Our surface lies on the PH domain of human Rho GTPase-activating protein 24. It centres on a loop bearing two glycines, a phenylalanine and a valine, flanked by strands with basic and aromatic side chains. An 83-residue helical minibinder covers it.

Target: NAIKCGWLRKQGGFVKTWHTRWFVLKGDQLYYFKDEDETKPLGTIFLPGNKVSEHPCNEENPGKFLFEVVPGGDRDRMTANHESYLLMASTQNDMEDWVKSIRRVIW

Starting binder: SEEERREEERRYLRKLAREFERDDREDGLLSTEEQARAFEERMKNASRAELEIVEKYLTKHLRNAMAATLLRKVRERLRELAQ

Backbone model:
């Protein structure tokens, strides 16, 4: 069963537009879908080897509840994606809960 | 050192290519006016190496009118940088 699921906005990779995705944390992976009803994920983040950090509100991102999943800096093949993900939650509490939940999975 | 700097640049360019591939897979890059505007904004200050990656990607999508238009702009920029 999923550890946590819910809606988050995810910033695009090259084009920095924001996209709403359904996120599901299960096992050691974070899946994201175009819609809650989808059975095939748009993408999967293999969490071991990554770091999660909060981005507190500042002048650049006022009132935004951002956190980031980034490769851990290890030079081996620890992450399947080799990419970073900037995610936005609806509230501070939700952002903190996502970060806490993901960190427990990472270790 | 200069070698460390070159290695960082190579890593950055590989990351950029993967970001393009992800965007295309997930969102159909350049499918909205918002995406097209964000693309153009990012290209204003792009390096020659970044533009070459972008050019390769856009040539795969010539049936997309926005991609074709942006490809012409990218090629003009590359010609300017070759001066």

At the start, the binder's Leu16, Phe20, Phe39, Met43 and Val54 gather around target Phe14. Helix 1 adds polar contacts to the loop and strands, while helix 2 lies along the loop. Every structure and outcome here is computed by prediction, and none is measured in an assay. Mutations are always in the binder.

## Candidate 1

V74A is predicted to make a better binder. Position 74, in helix 4, holds no lasting contact with the target before or after. Elsewhere, binder Arg22 and Glu26 gain hydrogen bonds to target Ser84 and Arg21, while binder Met43 leaves target Phe14. Any benefit is presumably indirect. We carry V74A forward.

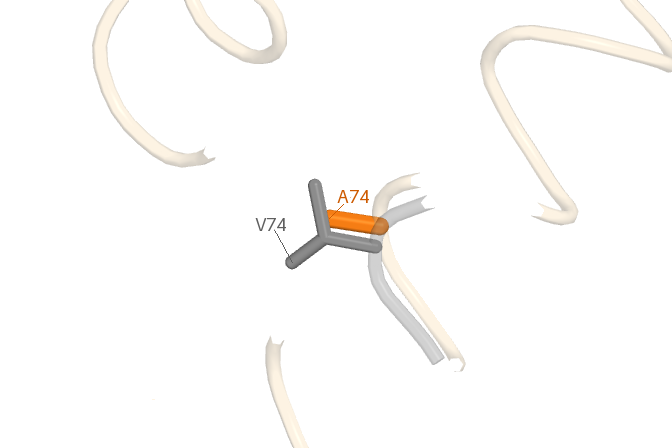
V74A, with the old side chain gray and the new one orange; target residues, blue in other close-ups, are too distant to draw. These views use one predicted model apiece and draw its polar contacts as dashes; some don't hold up in repeat predictions, and the text doesn't count them.

## Candidate 2

The predicted effect of E26L/D27T/Q35S on binding is negative. Binder Glu26 and Asp27 give up salt bridges to target Lys10 and Arg21, and position 35, in helix 2, leaves target Val15 and Thr17. The binder docks differently, plausibly because neutral replacements cannot complement that basic patch.

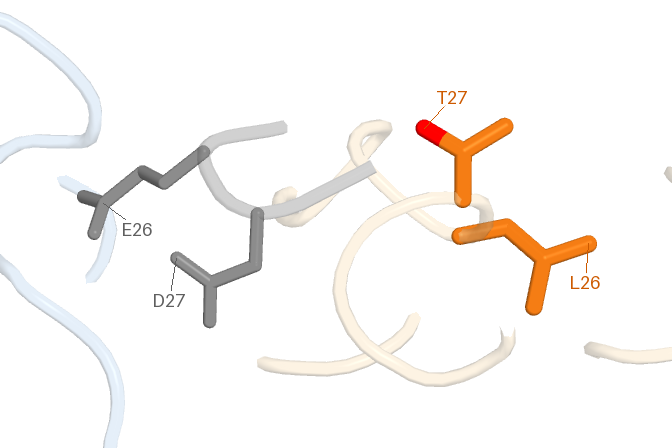
E26L and D27T, with the old binder laid onto the new pose and no target residue near enough to draw.

## Candidate 3

The expected effect of E19V/D23Q/D27K is that binding gets much weaker. Binder Asp23 ordinarily hydrogen-bonds to the backbone of target Gly13, Phe14 and Val15. Now helix 1 relocates: its Val19 meets target Phe46 and Pro48, its Gln23 only grazes other glycines, and its Lys27 finds no stable partner.

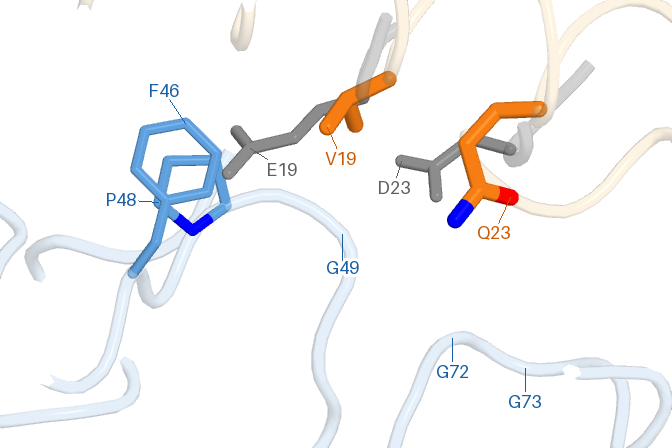
D23Q and E19V near target Phe46, Pro48, Gly49 and Gly72, with the old binder laid onto the new pose.

## Candidate 4

For predicted binding, L16I/F20Q/Q35L is highly detrimental. Binder Leu16 and Phe20 normally rest against target Phe14, and the variant cannot be placed reliably. A polar glutamine may spoil that greasy pocket, though we cannot separate the three mutations.

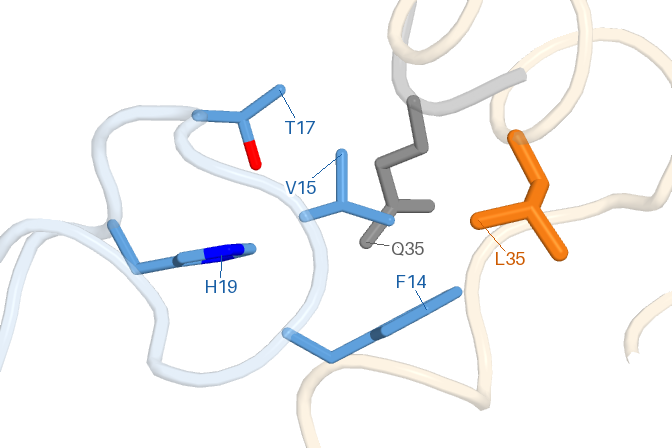
Q35L with target Phe14, Val15, Thr17 and His19.

## Candidate 5

With D23F/E26Y/A38L, modelled binding weakens sharply. Aromatic rings replace the acids that engage the target's loop backbone and Lys10, while a larger leucine replaces an alanine skimming the loop from helix 2. No dependable arrangement emerges, perhaps through both crowding and lost polar bonds.

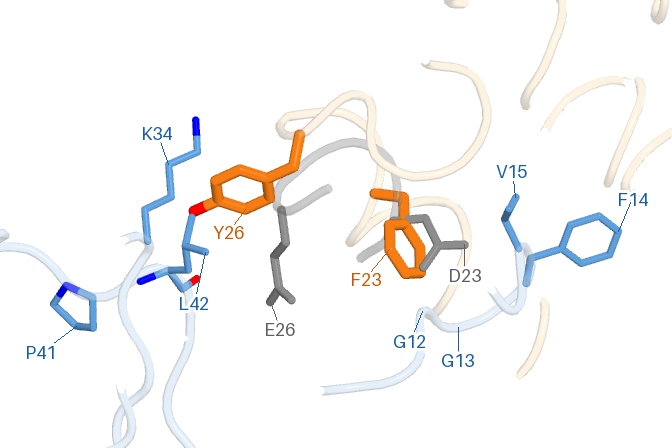
E26Y and D23F laid onto the earlier pose, with target Gly13, Phe14, Lys34 and Leu42.

## Candidate 6

Next is the binder carrying R22L/D23H/E34S, which is expected to fall far behind the best design so far. Leucine cannot reproduce binder Arg22's salt bridge to target Glu83 or its hydrogen bonds to target Ser84 and Tyr85. The loop-binding aspartate goes too, as does a glutamate touching target Thr17, and the docking becomes uncertain.

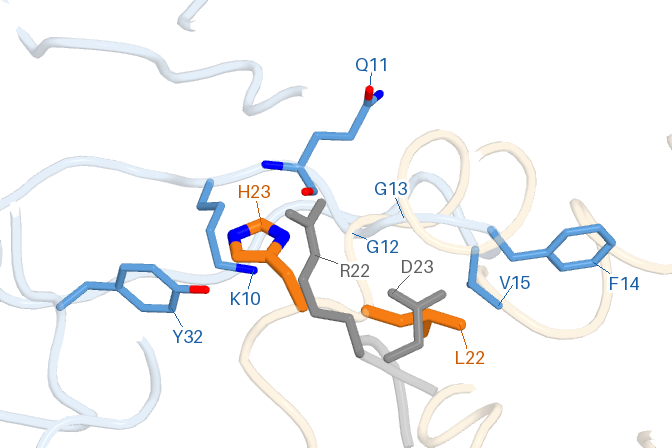
R22L and D23H laid onto the earlier pose, with target Lys10, Gly13, Phe14 and Tyr32.

## Candidate 7

R18F/E26K/E34K is predicted to make a worse binder. In a different pose, binder position 18 trades target His82 for Leu42, and neither new lysine holds a contact. Reversing two negative charges may be a poor match for this basic surface.

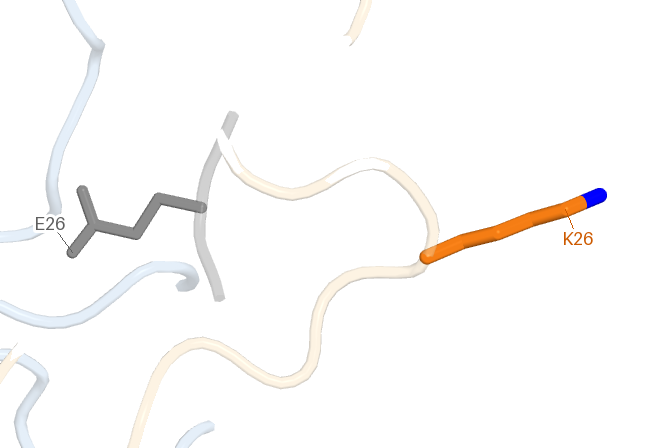
E26K, with the old binder laid onto the new pose and no target residue within drawing range.

## Candidate 8

The computed effect of R22E/D23S/R42Q is strongly negative. An acid replaces the partner of target Glu83, serine shortens the reach toward the loop, and helix 2 loses an arginine that hydrogen-bonds to target Phe14's backbone. Without a trustworthy pose, charge repulsion is only one possible explanation.

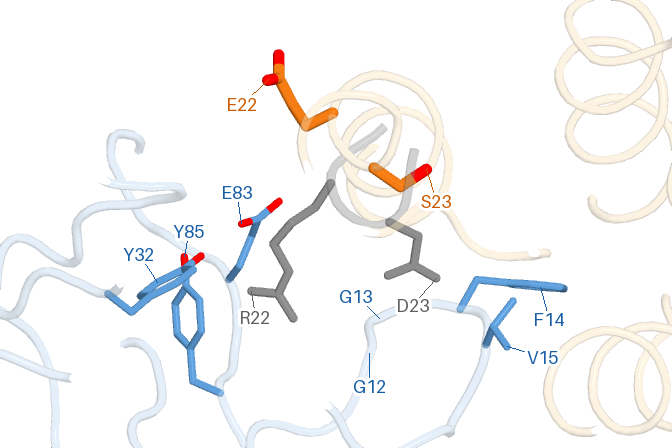
R22E and D23S laid onto the earlier pose, with target Gly13, Phe14, Glu83 and Tyr85.

## Candidate 9

F20L/D23E/R25E is expected to make binding much weaker. Yet binder Leu20 still touches target Phe14, and binder Glu23 keeps the hydrogen bonds to target Gly13 and Phe14, missing only Val15. Position 25 loses a faint contact, and binder Arg22 and Gln35 shed some of theirs. Small misfits may add up, but the contacts hardly explain so large a drop.

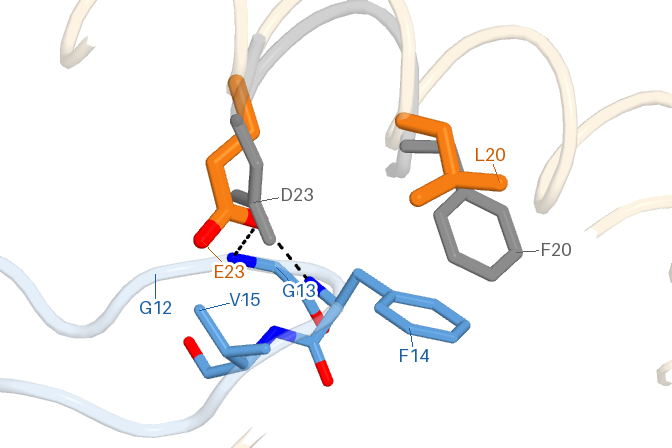
D23E and F20L with target Gly12, Gly13, Phe14 and Val15.

## Candidate 10

For binding, E26R/E34L/R42K is predicted to be very detrimental. Arginine brings positive charge to the position that pairs with target Lys10, which suggests repulsion. However, two loop contacts from helix 2 also change, and the binder's placement is unresolved.

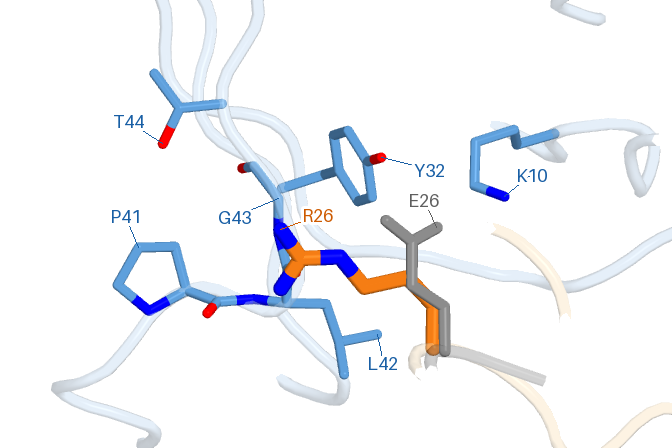
E26R laid onto the earlier pose, with target Lys10, Tyr32 and Leu42.

## Candidate 11

With E26Y alone, predicted binding weakens greatly. The glutamate's salt bridge to target Lys10 and hydrogen bond to target Tyr32 disappear, and the tyrosine lies against target Lys34 and Leu42 in another pose. Aromatic packing apparently cannot substitute for the carboxylate.

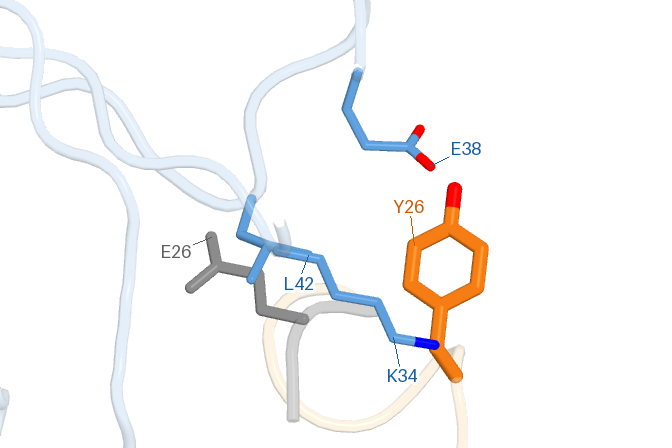
E26Y near target Lys34, Glu38 and Leu42, with the old binder laid onto the new pose.

## Candidate 12

Now consider D23M, which is expected to trail the best design so far by a wide margin. Methionine loses the hydrogen bonds to the loop and merely brushes target Arg21 and Leu42. The shifted binder gains packing on target Phe14, seemingly too little to replace a compact hydrogen-bond acceptor facing backbone amides.

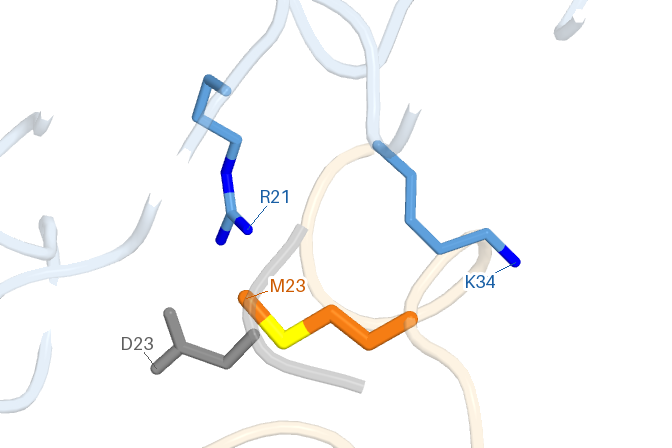
D23M near target Arg21 and Lys34, with the old binder laid onto the new pose.

## Candidate 13

R18Y/Q35T/R42V is predicted to make a far worse binder. Binder Tyr18 keeps target His82 and adds Glu83, but binder Thr35 scarcely reaches target Val15. Valine at 42 touches target Phe14 without the former hydrogen bond. Shorter, branched side chains may loosen helix 2's hold on the loop.

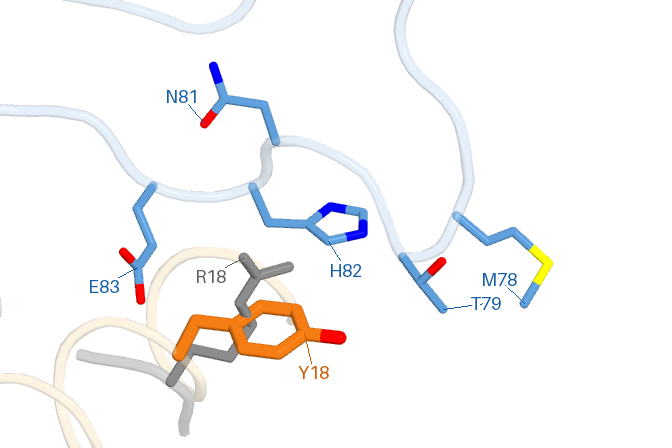
R18Y with target Met78, His82 and Glu83.

## Candidate 14

The modelled effect of D23Y/D27Q/A38S is heavily negative. A bulky ring replaces the loop-binding aspartate, the partner of target Arg21 loses its charge, and position 38 gains a hydroxyl. No credible pose results, plausibly reflecting the missing acids.

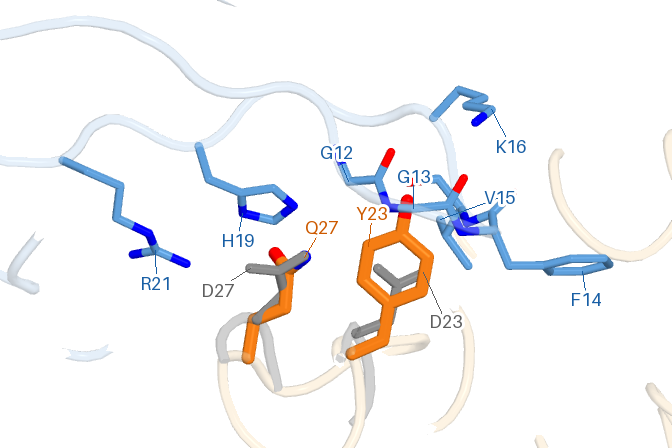
D23Y and D27Q laid onto the earlier pose, with target Gly13, Phe14, His19 and Arg21.

## Candidate 15

The predicted effect of D23E/Q35K/R42Y is that binding gets much weaker. All three original residues touch the target's loop, and the variant has no well-defined placement. Glutamate preserves the charge at 23 but adds a carbon, so length may matter, although this mutation again comes with others.

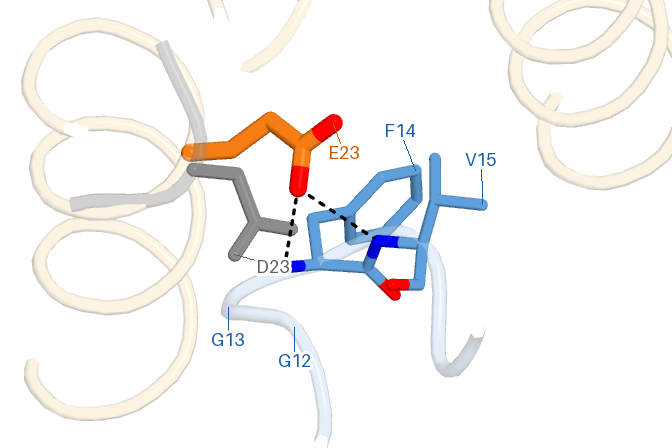
D23E with target Gly12 through Val15.

## Candidate 16

For computed binding, R22F is severely detrimental. This single mutation leaves the docking uncertain. Phenylalanine offers neither charge for target Glu83 nor side-chain hydrogen bonds for target Ser84 and Tyr85. Those interactions apparently outweigh the arginine's awkward closeness to target Lys10.

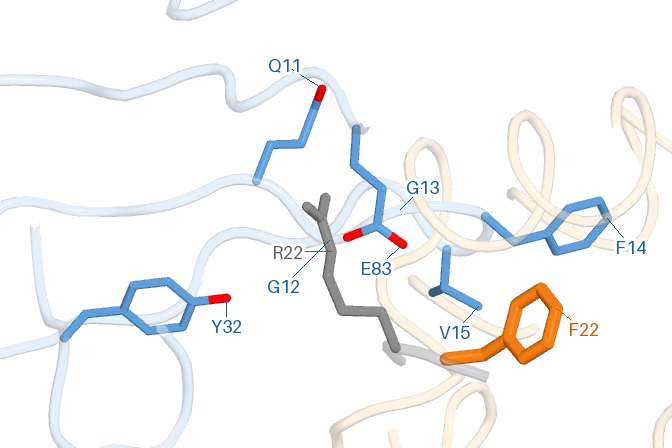
R22F laid onto the earlier pose, with target Gln11, Gly13, Tyr32 and Glu83.

## Candidate 17

With R11W/K15R/R42Q, predicted binding improves. Position 11, early in helix 1 and previously unengaged, now sets a tryptophan against target Pro71, Arg77 and Met78. Binder Arg15 lies along target His82, Glu83 and Ser84, where lysine only grazes the serine. Binder Gln42 gives up a backbone hydrogen bond, but packs against target Phe14 and Lys16 without a like charge beside that lysine.

Meanwhile, binder Glu19 gains hydrogen bonds to target Ser84, and binder Arg22 loses its salt bridge to target Glu83 and its hydrogen bond to target Tyr85. A broader footprint may explain the gain, though no mutation earns individual credit. We keep all three alongside V74A.

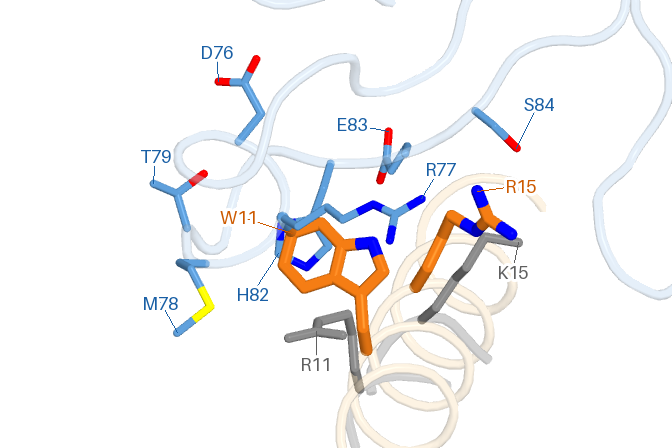
R11W and K15R with target Arg77, Met78, His82, Glu83 and Ser84.

## Candidate 18

Here the binder adds L16I/E26K/L29Y, and is expected to fall well short of the best design so far. Lysine replaces the acid paired with target Lys10, while the side chains touching target Phe14 and Val15 change shape. Repulsion and poor fit are plausible, but the pose is too uncertain to tell.

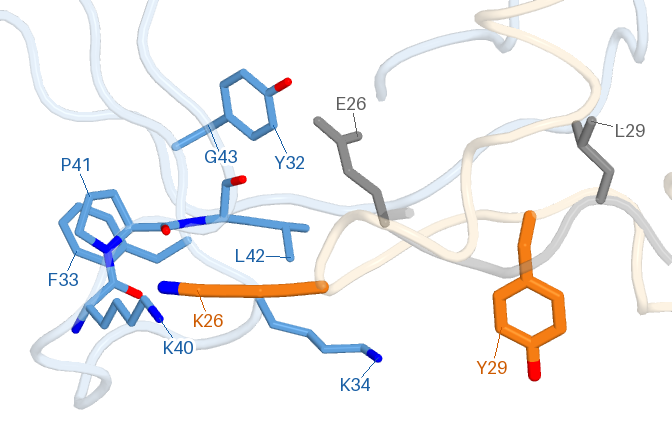
E26K and L29Y laid onto the earlier pose, with target Tyr32, Lys34 and Leu42.

## What this target wants

The best design overall carries R11W/K15R/R42Q/V74A. It has a confidently modelled interface and is predicted to bind far better than the start.

Final binder: SEEERREEERWYLRRLAREFERDDREDGLLSTEEQARAFEEQMKNASRAELEIVEKYLTKHLRNAMAATLLRKARERLRELAQ

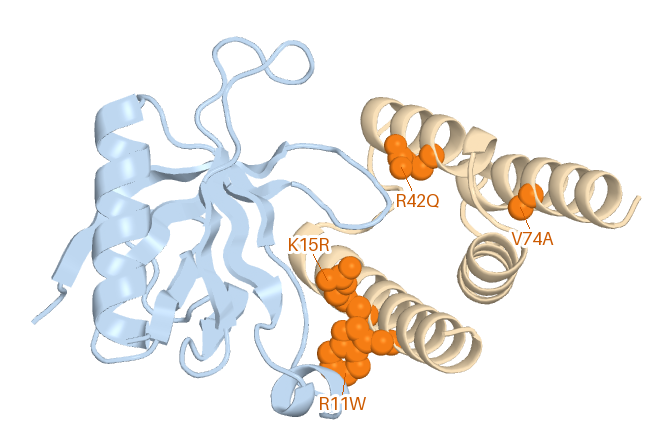
The final complex, with the target pale blue, the binder pale orange and side chains that differ from the start as orange spheres.

The predictions favor a hydrophobic pocket around target Phe14, lined by binder Leu16, Phe20, Phe39, Met43, Ala46 and Val54. Beside it, they favor three charged binder residues, each supported by a single mutation: Asp23 for the loop backbone, Glu26 for target Lys10 and Tyr32, and Arg22 for target Glu83 through Tyr85.

Evidence from combined mutations also favors keeping binder Asp27 opposite target Arg21 and binder Gln35 against the loop. It likewise supports tryptophan at 11, arginine at 15 and glutamine at 42, taken together. The changes to avoid, on these predictions, are hydrophobic or aromatic replacements at binder positions 22, 23 and 26, and probably positive charge where the binder's acids meet the target's basic patch.